User: The target is an anti-sigma factor from Nocardiaceae.

Target sequence: MTTLPTDLHAGSTIPTLACIRVRAAADQLSTLRGMTCNIAYNHGFDVDGVADLELAIDEAASMLIALAAPGTDITCTFTAPENALRIAVSAISTAEQPAGKSSFSWFVLESLTDHAELDVVRQGAIAYIGTDDAPRRDATNAATVTVTLQKNLLQRPE

Starting nanobody, numbered sequentially: EVKLVESGGGLVQPGGSLRLSCAASGSIFSIIVMGWYRQTPGKQRDLVADINSDGRIAYGDSVKGRFTISRDNTKNTVYLQMNSLKPEDTAVYYCYGLTDFLPHYWGQGTQVTVSS

Predicted complex (target, then binder):
Amino acid sequence: MTTLPTDLHAGSTIPTLACIRVRAAADQLSTLRGMTCNIAYNHGFDVDGVADLELAIDEAASMLIALAAPGTDITCTFTAPENALRIAVSAISTAEQPAGKSSFSWFVLESLTDHAELDVVRQGAIAYIGTDDAPRRDATNAATVTVTLQKNLLQRPE
Amino acid sequence: EVKLVESGGGLVQPGGSLRLSCAASGSIFSIIVMGWYRQTPGKQRDLVADINSDGRIAYGDSVKGRFTISRDNTKNTVYLQMNSLKPEDTAVYYCYGLTDFLPHYWGQGTQVTVSS
């Protein structure tokens, strides 16, 4: 059973730092990296932590861009649980196997962060997956895919 | 961020009815899909019903004809009318919401128990 990477019972007291939506396209990766770098630096990460998060967003966003339904966006939500930064990257996918944890990308995510979680939720009522073509609008294979990453600020090793 | 609060669960006899409600608050984004999933011990969460902001509805196969989902977009509230309840409907029912910014949210769950 996959749970939220932080407090299971607290509900949503965690502040949102920023949200960004971009086209699901590789030419948007530099924007995501830059925003992630800036947010991580301002949130108190050292140079190594910022570099890890920049690489992690690049890997997570690349994975979701590959899975995203044509003509759709990906989103990144930055939140600040206690002593950490959490990044949720989401896309709508119509791929038959929208994501798997056995890929090299997943091992990279786990090495760069303190927590990496994949959540795939198939909805019956997704009304539209935007493309210029008439996109698939039924529940078959349509899913919301979210990669959630969390990196803790440096803590005393005690 | 988004908070989903379920209500209406409880104990009911077979053949009985319950009405679940779920209200979403704290979202600055449109909530494009709301609905219900349920989970029994040892199993994954299964779709019960969901409804999008345009009124498109989907039901899980085991509840078609017995359950009715509806939605009040102005209150960001979804309702599940559960009729002809069976013991196999016993589960924790989780409210679910998907915003147009794509992160999805889960409620804390409400227990529904169908037993004599």
């Amino acid at each position: 059973m996959t749970t939220l990477p932080t407090d299971l019972h607290a509900g949503s007291t965690i502040p949102t730092l920023a949200c960004i939506r971009v086209r699901a396209a590789a030419d948007q990766l530099s924007t995501l990296r830059g925003m992630t770098c800036n947010i991580a630096y301002n949130h108190g990460f050292d140079v190594d932590g910022v570099a890890d998060l920049e690489l992690a967003i690049d890997e997570a966003a690349s994975m979701l861009i590959a899975l995203a339904a044509p003509g759709t966006d990906i989103t990144c939500t930055f939140t600040a649980p206690e002593n950490a930064l959490r990044i949720a990257v989401s896309a709508i996918s119509t791929a038959e196997q929208p994501a798997g944890k056995s890929s090299f990308s997943w091992f990279v995510l786990e090495s760069l962060t303190d927590h990496a979680e994949l959540d795939v939720v198939r909805q019956g009522a997704i009304a539209y997956i935007g493309t210029d073509d008439a996109p698939r609008r039924d529940a078959t294979n349509a899913a919301t895919v979210t990669v959630t990453l969390q990196k803790n600020l440096l803590q005393r090793p005690e | 961020e988004v908070k989903l609060v379920e209500s209406g669960g409880g104990l009911v006899q077979p053949g009985g009815s319950l009405r679940l409600s779920c209200a979403a608050s704290g979202s600055i984004f449109s909530i494009i899909v709301m609905g219900w999933y349920r989970q029994t011990p040892g199993k994954q969460r299964d779709l019960v019903a969901d409804i999008n902001s345009d009124g498109r509805i989907a039901y899980g196969d085991s509840v078609k004809g017995r359950f009715t989902i509806s939605r009040d977009n102005t209150k960001n509230t979804v309702y599940l009318q559960m009729n002809s309840l069976k013991p196999e409907d016993t589960a924790v029912y989780y409210c679910y919401g998907l915003t147009d910014f794509l992160p999805h949210y889960w409620g804390q769950g409400t227990q529904v128990t169908v037993s004599s």

Model: The structures and binding changes discussed here are all computed, and none is confirmed by measurement.

User: In the first trial, is D54V+L102Y likely to hurt the interaction with the target?

Model: Yes, it is predicted to hurt. The binder's Asp54, in CDR2, has no stable contact, while its Leu102, in CDR3, rests on the target's strand residues Thr75, Ser90 and Ala91. The variant cannot be placed reliably. Tyrosine may be too bulky there, but either mutation could be responsible.

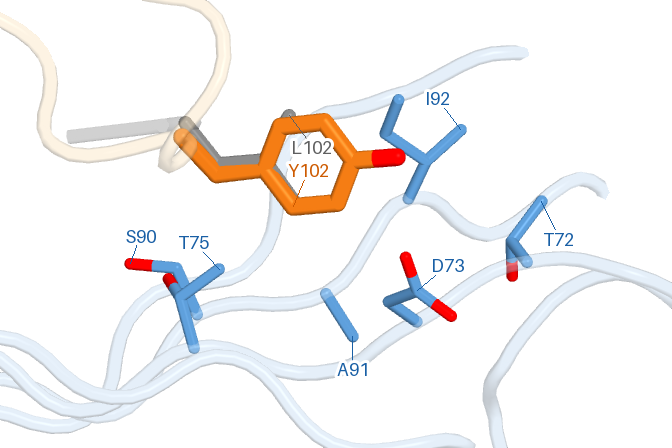
L102Y near the target's Thr75, Ser90 and Ala91, with the old side chain gray, the new one orange and target residues blue. Only one of the repeated predictions is pictured each time, with dashes for its possible hydrogen bonds; a bond that most other predictions lack is treated as absent in the text.

User: Characterise the binding outcome of D50P.

Model: Predicted binding is severely impaired. The binder's Asp50, in CDR2, lies against the target's helical Gly124 and Ala125 and hydrogen-bonds to their backbone. Proline's side chain cannot make those bonds and may distort the binder's own backbone. No dependable binding mode emerges.

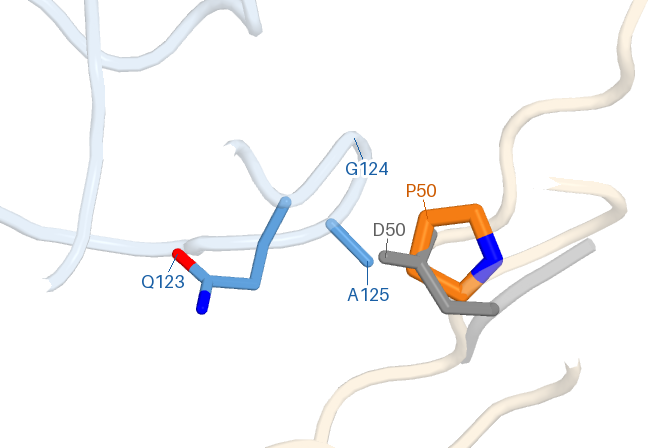
D50P laid onto the earlier design's pose, beside the target's Gln123, Gly124 and Ala125.

User: Is F101V likely to be harmful to binding?

Model: Yes, likely harmful. The binder's Phe101, in CDR3, covers the target's Cys19, Ile20, Arg21 and Thr75, and its backbone hydrogen-bonds to Thr75. The variant's position is uncertain, but valine is probably too small to span that patch of strands.

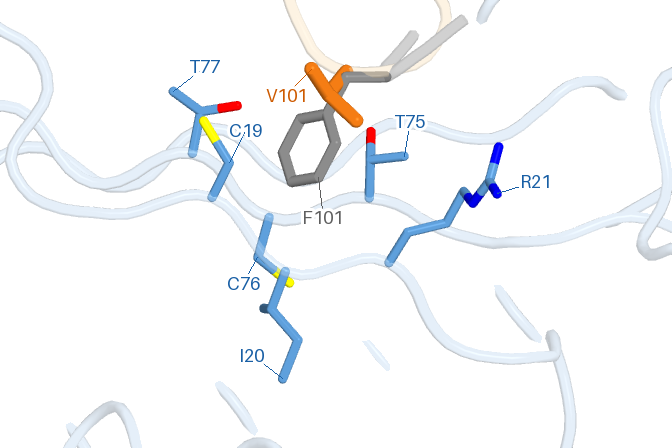
F101V with the target's Cys19, Ile20, Arg21 and Thr75.

User: D50F+N52L: keep or toss, binding-wise?

Model: Toss; predicted binding worsens sharply. The binder's Asp50 and Asn52, both in CDR2, hydrogen-bond to the backbone of the target's helix, Asn52 at Ala125. Neither new side chain can do that, and the modelled complex becomes unreliable. This trial cannot divide the blame.

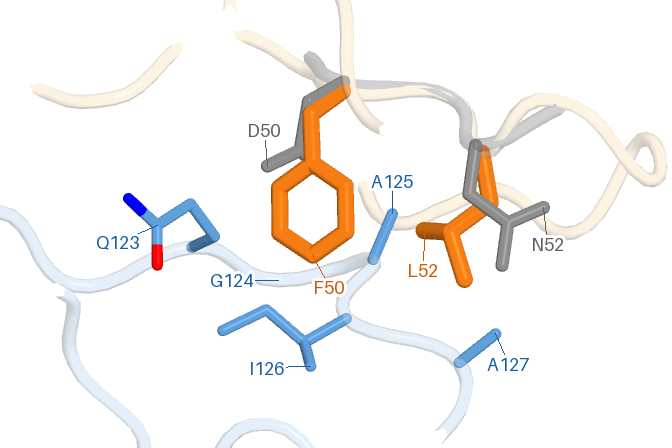
D50F+N52L laid onto the earlier design's pose, near the target's Gly124, Ala125 and Ile126.

User: Does A58G leave binding intact?

Model: Yes, and it is predicted to improve it. The binder's Ala58, in CDR2, presses on the target's Gly124, whereas glycine only grazes Gly124 and Ala125. The binder's Phe29 also leaves the target's Cys19. Lost contacts do not explain a gain, though removing the methyl group may give the helix room. The best design so far now carries Gly58.

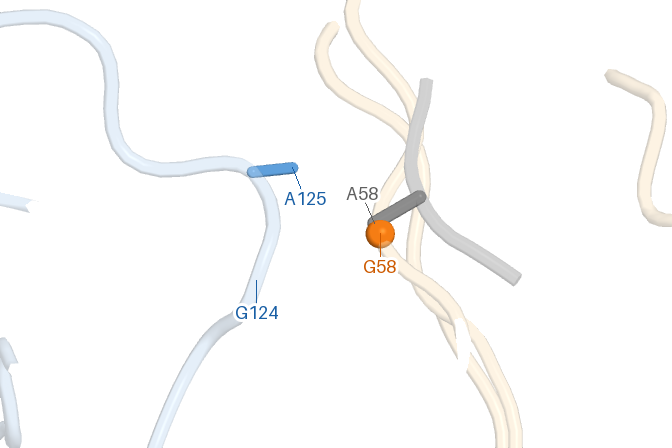
A58G beside the target's Gly124 and Ala125.

User: Would D50L hurt the interaction?

Model: Yes, it likely does. Leucine touches the target's Gln123 and Ile126 but gives up the binder's Asp50 hydrogen bonds to Gly124 and Ala125. The binder shifts, and its Asn52 loses the bond to Ala125 too. Nonpolar contact seems a poor substitute for pairing with this backbone.

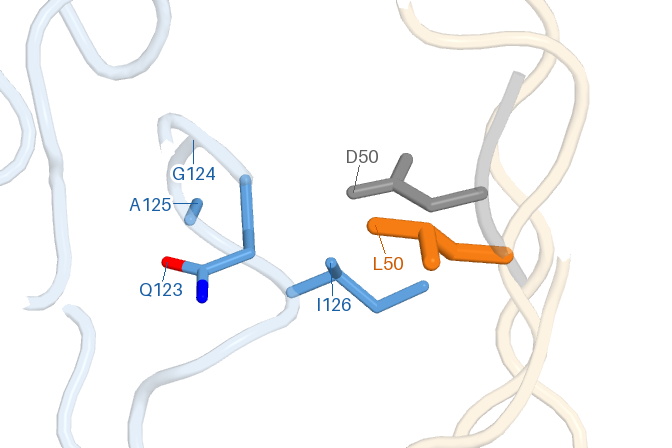
D50L with the target's Gln123, Gly124, Ala125 and Ile126.

User: Characterise the outcome of G58N.

Model: Binding is predicted to be greatly impaired. The binder's Gly58 skims the target's Gly124 and Ala125, and with asparagine there is no trustworthy arrangement. Since even alanine fares worse than glycine, crowding is a plausible cause.

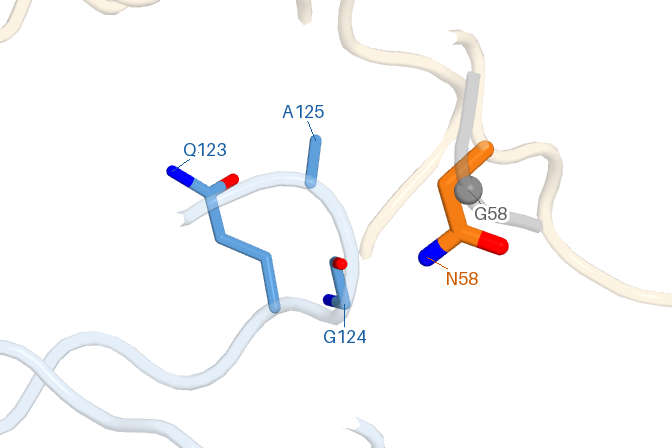
G58N near the target's Gln123, Gly124 and Ala125.

User: Is D50N+P103F likely to be harmful?

Model: No, likely beneficial. The binder's Asn50 hydrogen-bonds to the target's Gln123 in place of the helix backbone. In CDR3, Pro103 touches the target's Ala88, whereas Phe103 lies on Cys19 and Thr77. The binder moves, its Phe29 regains Cys19, and its Asn52 and Arg56 lose contacts with Ala125. This trial alone credits neither mutation, and both join the best design so far.

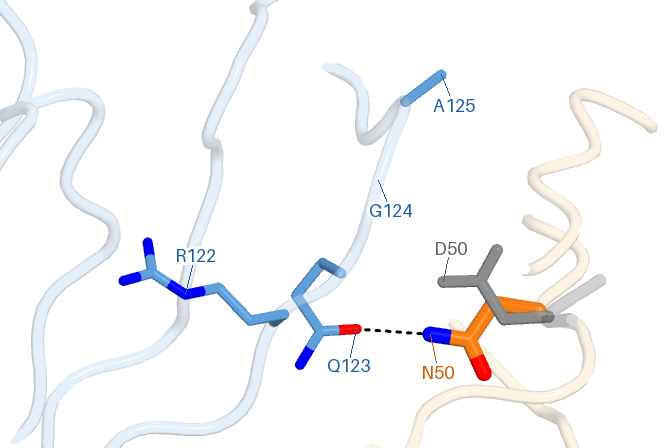
D50N with the target's Arg122, Gln123, Gly124 and Ala125.

User: D54Q+F101Y: keep or toss?

Model: Either; predicted binding is about the same, so the best design so far stands. The binder's Gln54, like Asp54, has no lasting contact. Despite a shift in the pose, its Tyr101 keeps phenylalanine's contacts with the target's Cys19, Ile20, Arg21 and Thr75, including the backbone hydrogen bond. The aromatic ring appears to be what matters.

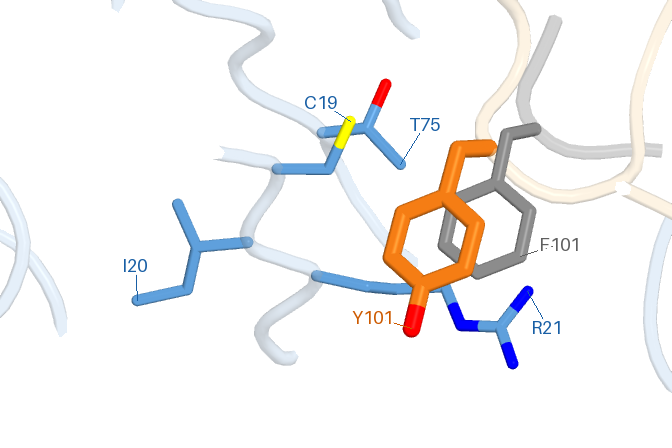
F101Y with the target's Cys19, Ile20, Arg21 and Thr75.

User: Does F103P leave binding intact?

Model: No, it is predicted to impair it. The restored proline touches the target's Thr77 and Ala88 but not Cys19. As the binder shifts, its Phe101 loses the hydrogen bond to Thr75, and its Leu102 leaves Ser90 and Ala91. This reversal isolates position 103: alongside Asn50, phenylalanine beats proline, perhaps because proline's rigid backbone seats the loop poorly.

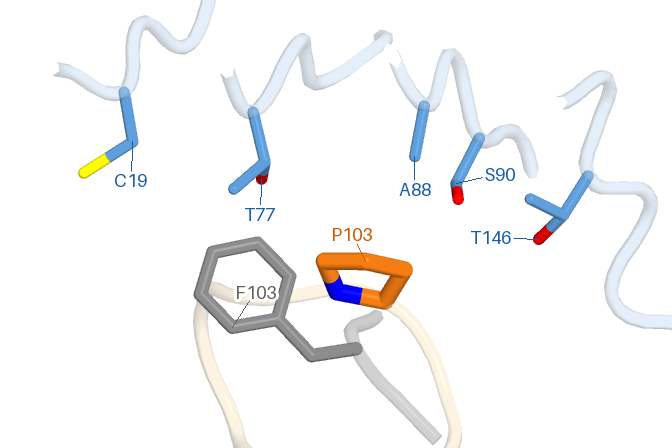
F103P among the target's Cys19, Thr77, Ala88 and Ser90.

User: Could L98N hurt the interaction?

Model: Yes, it probably hurts. The binder's Leu98, in CDR3, only brushes the target's Gln123 and Thr144. Asparagine gains a hydrogen bond to Thr144, but the binder's Asn50 loses its bond to Gln123. The new bond may not repay that loss and the cost of taking a polar group out of water.

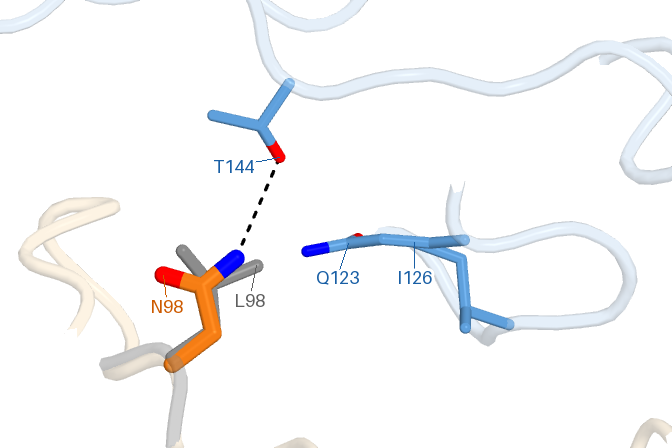
L98N with the target's Gln123, Ile126 and Thr144.

User: Characterise the binding outcome of D54L.

Model: Predicted binding falls steeply, and the variant has no convincing placement. The binder's Asp54 makes no consistent contact, so the contacts do not explain this. Glutamine is tolerated in one pair and valine features in a losing pair, which hints that the position prefers polar residues.

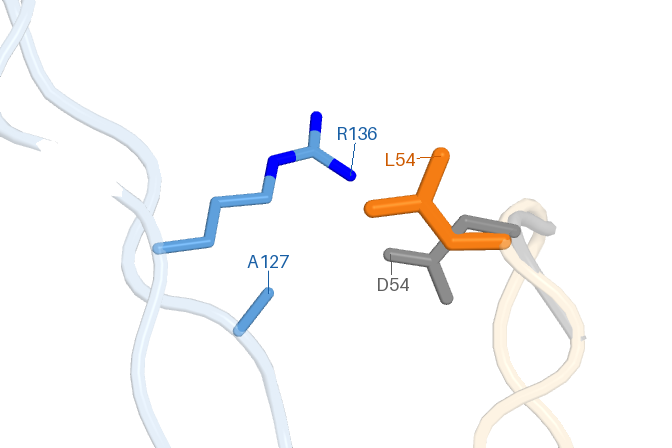
D54L laid onto the earlier design's pose, with the target's Ala127 and Arg136.

User: Is N50D+N52L likely to be harmful?

Model: No, it is expected to help. The binder's Asp50 trades asparagine's bond to the target's Gln123 for the backbone bonds to Gly124 and Ala125. Its Leu52 lies on Ala125 and Ile129, where Asn52 touches Ile126. In the shifted pose, the binder's Leu47 reaches Gln123 and its Arg56 engages Tyr128.

Both mutations enter the best design so far, without separate credit. Leu52 is evidently acceptable here, which points to Phe50 as the likelier problem in D50F+N52L.

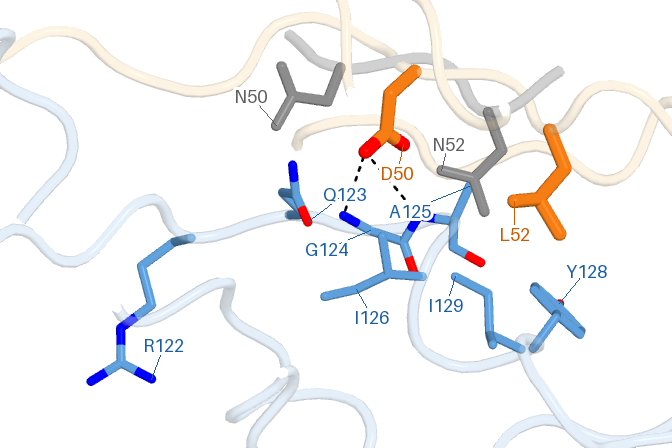
N50D+N52L with the target's Gln123, Gly124, Ala125, Ile126 and Ile129.

User: I51F: keep or toss?

Model: Toss; modelled binding worsens. The binder's Ile51, in CDR2, only just meets the target's Ala125, and phenylalanine holds no contact at all. The binder shifts and gains contacts elsewhere, but its Asp50 loses the hydrogen bond to Ala125 and its close fit against the helix. The larger ring may displace this neighbour.

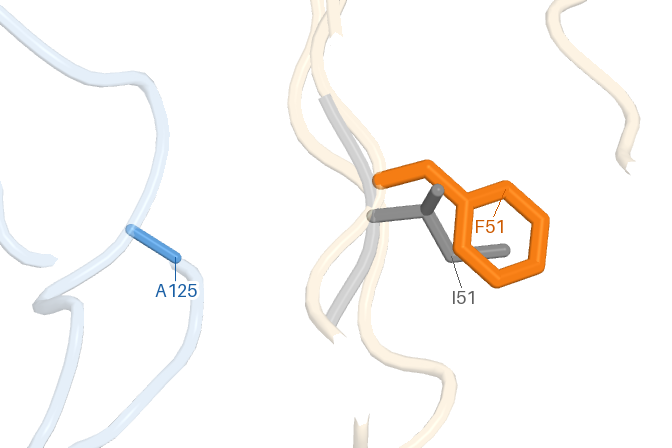
I51F near the target's Ala125.

User: Does L52M+F101Y leave binding intact?

Model: Yes, predicted binding is essentially untouched, and the best design so far stays. The binder's Met52 keeps the target's Ala125 and exchanges Ile129 for Ile126, while Tyr101 again reproduces phenylalanine's contacts. The binder's Leu102 and His104 gain hydrogen bonds to Ser90 and Asp119, possibly offsetting those its Arg56 loses to Tyr128 and Thr131.

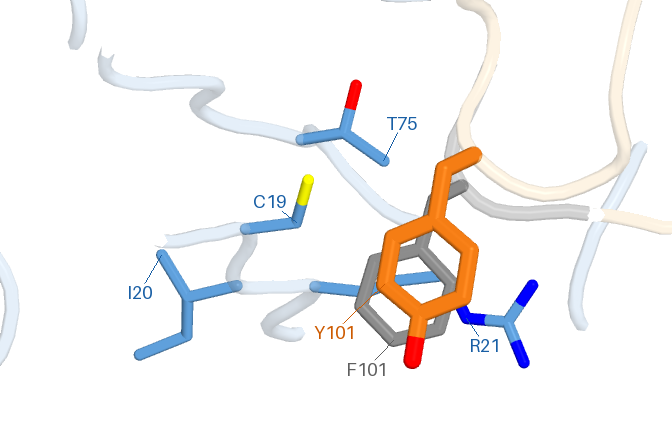
F101Y beside the target's Cys19, Ile20, Arg21 and Thr75.

User: Is F103N likely to hurt the interaction?

Model: No, it should actually help. The binder's Asn103 gives up phenylalanine's contact with the target's Cys19 but stays against Thr77 and hydrogen-bonds to it. The backbone of the binder's Leu102 gains a bond to Ser90, though its Arg56 lets go of Thr131. An amide plausibly suits threonine's hydroxyl better than either phenylalanine or proline does. The best design so far takes on Asn103.

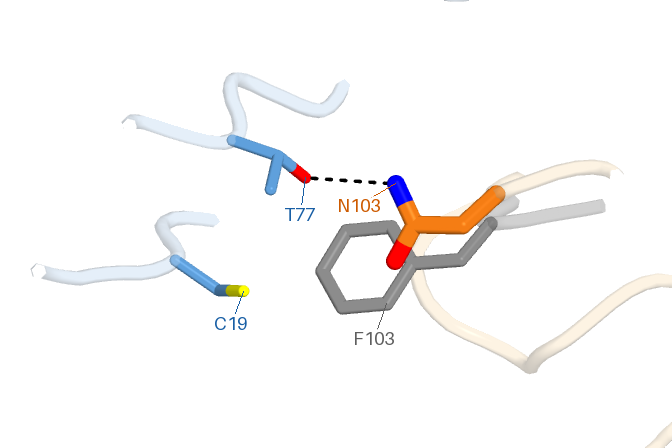
F103N with the target's Cys19 and Thr77.

User: Characterise the outcome of G58L+L102I.

Model: Predicted binding is badly impaired, with no credible complex. The binder's Gly58 sits just off the target's Gly124 and Ala125, while its Leu102 fits against Thr75, Ser90, Ala91 and Ile92. Crowding by Leu58 would agree with the alanine and asparagine results. Isoleucine's different branching could also matter, but is not tested alone.

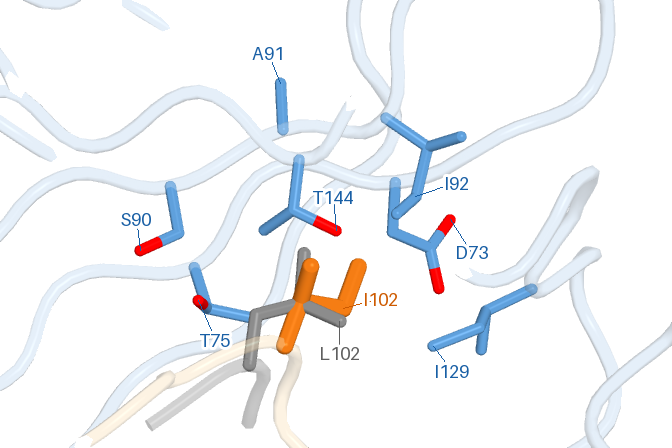
L102I with the target's Thr75, Ser90, Ala91 and Ile92.

User: Which design is best overall, and what does this target want from a binder?

Model: The best carries N52L+A58G+P103N, with Asp50 back as it began. It is predicted to bind far better than the start, and its interface is modelled with confidence.

Final sequence: EVKLVESGGGLVQPGGSLRLSCAASGSIFSIIVMGWYRQTPGKQRDLVADILSDGRIGYGDSVKGRFTISRDNTKNTVYLQMNSLKPEDTAVYYCYGLTDFLNHYWGQGTQVTVSS

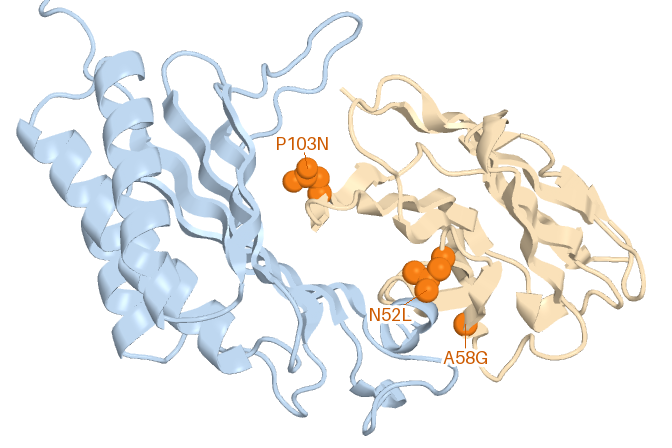
The whole final complex, with the target pale blue, the binder pale orange and side chains that differ from the start as orange spheres.

On the target's strands, the predictions favor an aromatic residue at binder position 101, over Cys19, Ile20, Arg21 and Thr75, and asparagine at 103 to hydrogen-bond with Thr77. Leucine remains at 102, against Ser90, Ala91 and Ile92, although its replacements are tried only in pairs.

At the target's helix, they favor a small polar side chain at binder position 50, with aspartate reaching the backbone of Gly124 and Ala125. Leucine or methionine suits 52, against Ala125, and glycine at 58 appears to leave needed room. The binder's Tyr37, Tyr96, His104 and Trp106 gather on the target's Val121, but no trial tests them.

The predictions argue against proline or hydrophobic residues at binder position 50, phenylalanine at 51, leucine at 54, anything larger than glycine at 58, asparagine at 98, valine at 101 and proline at 103.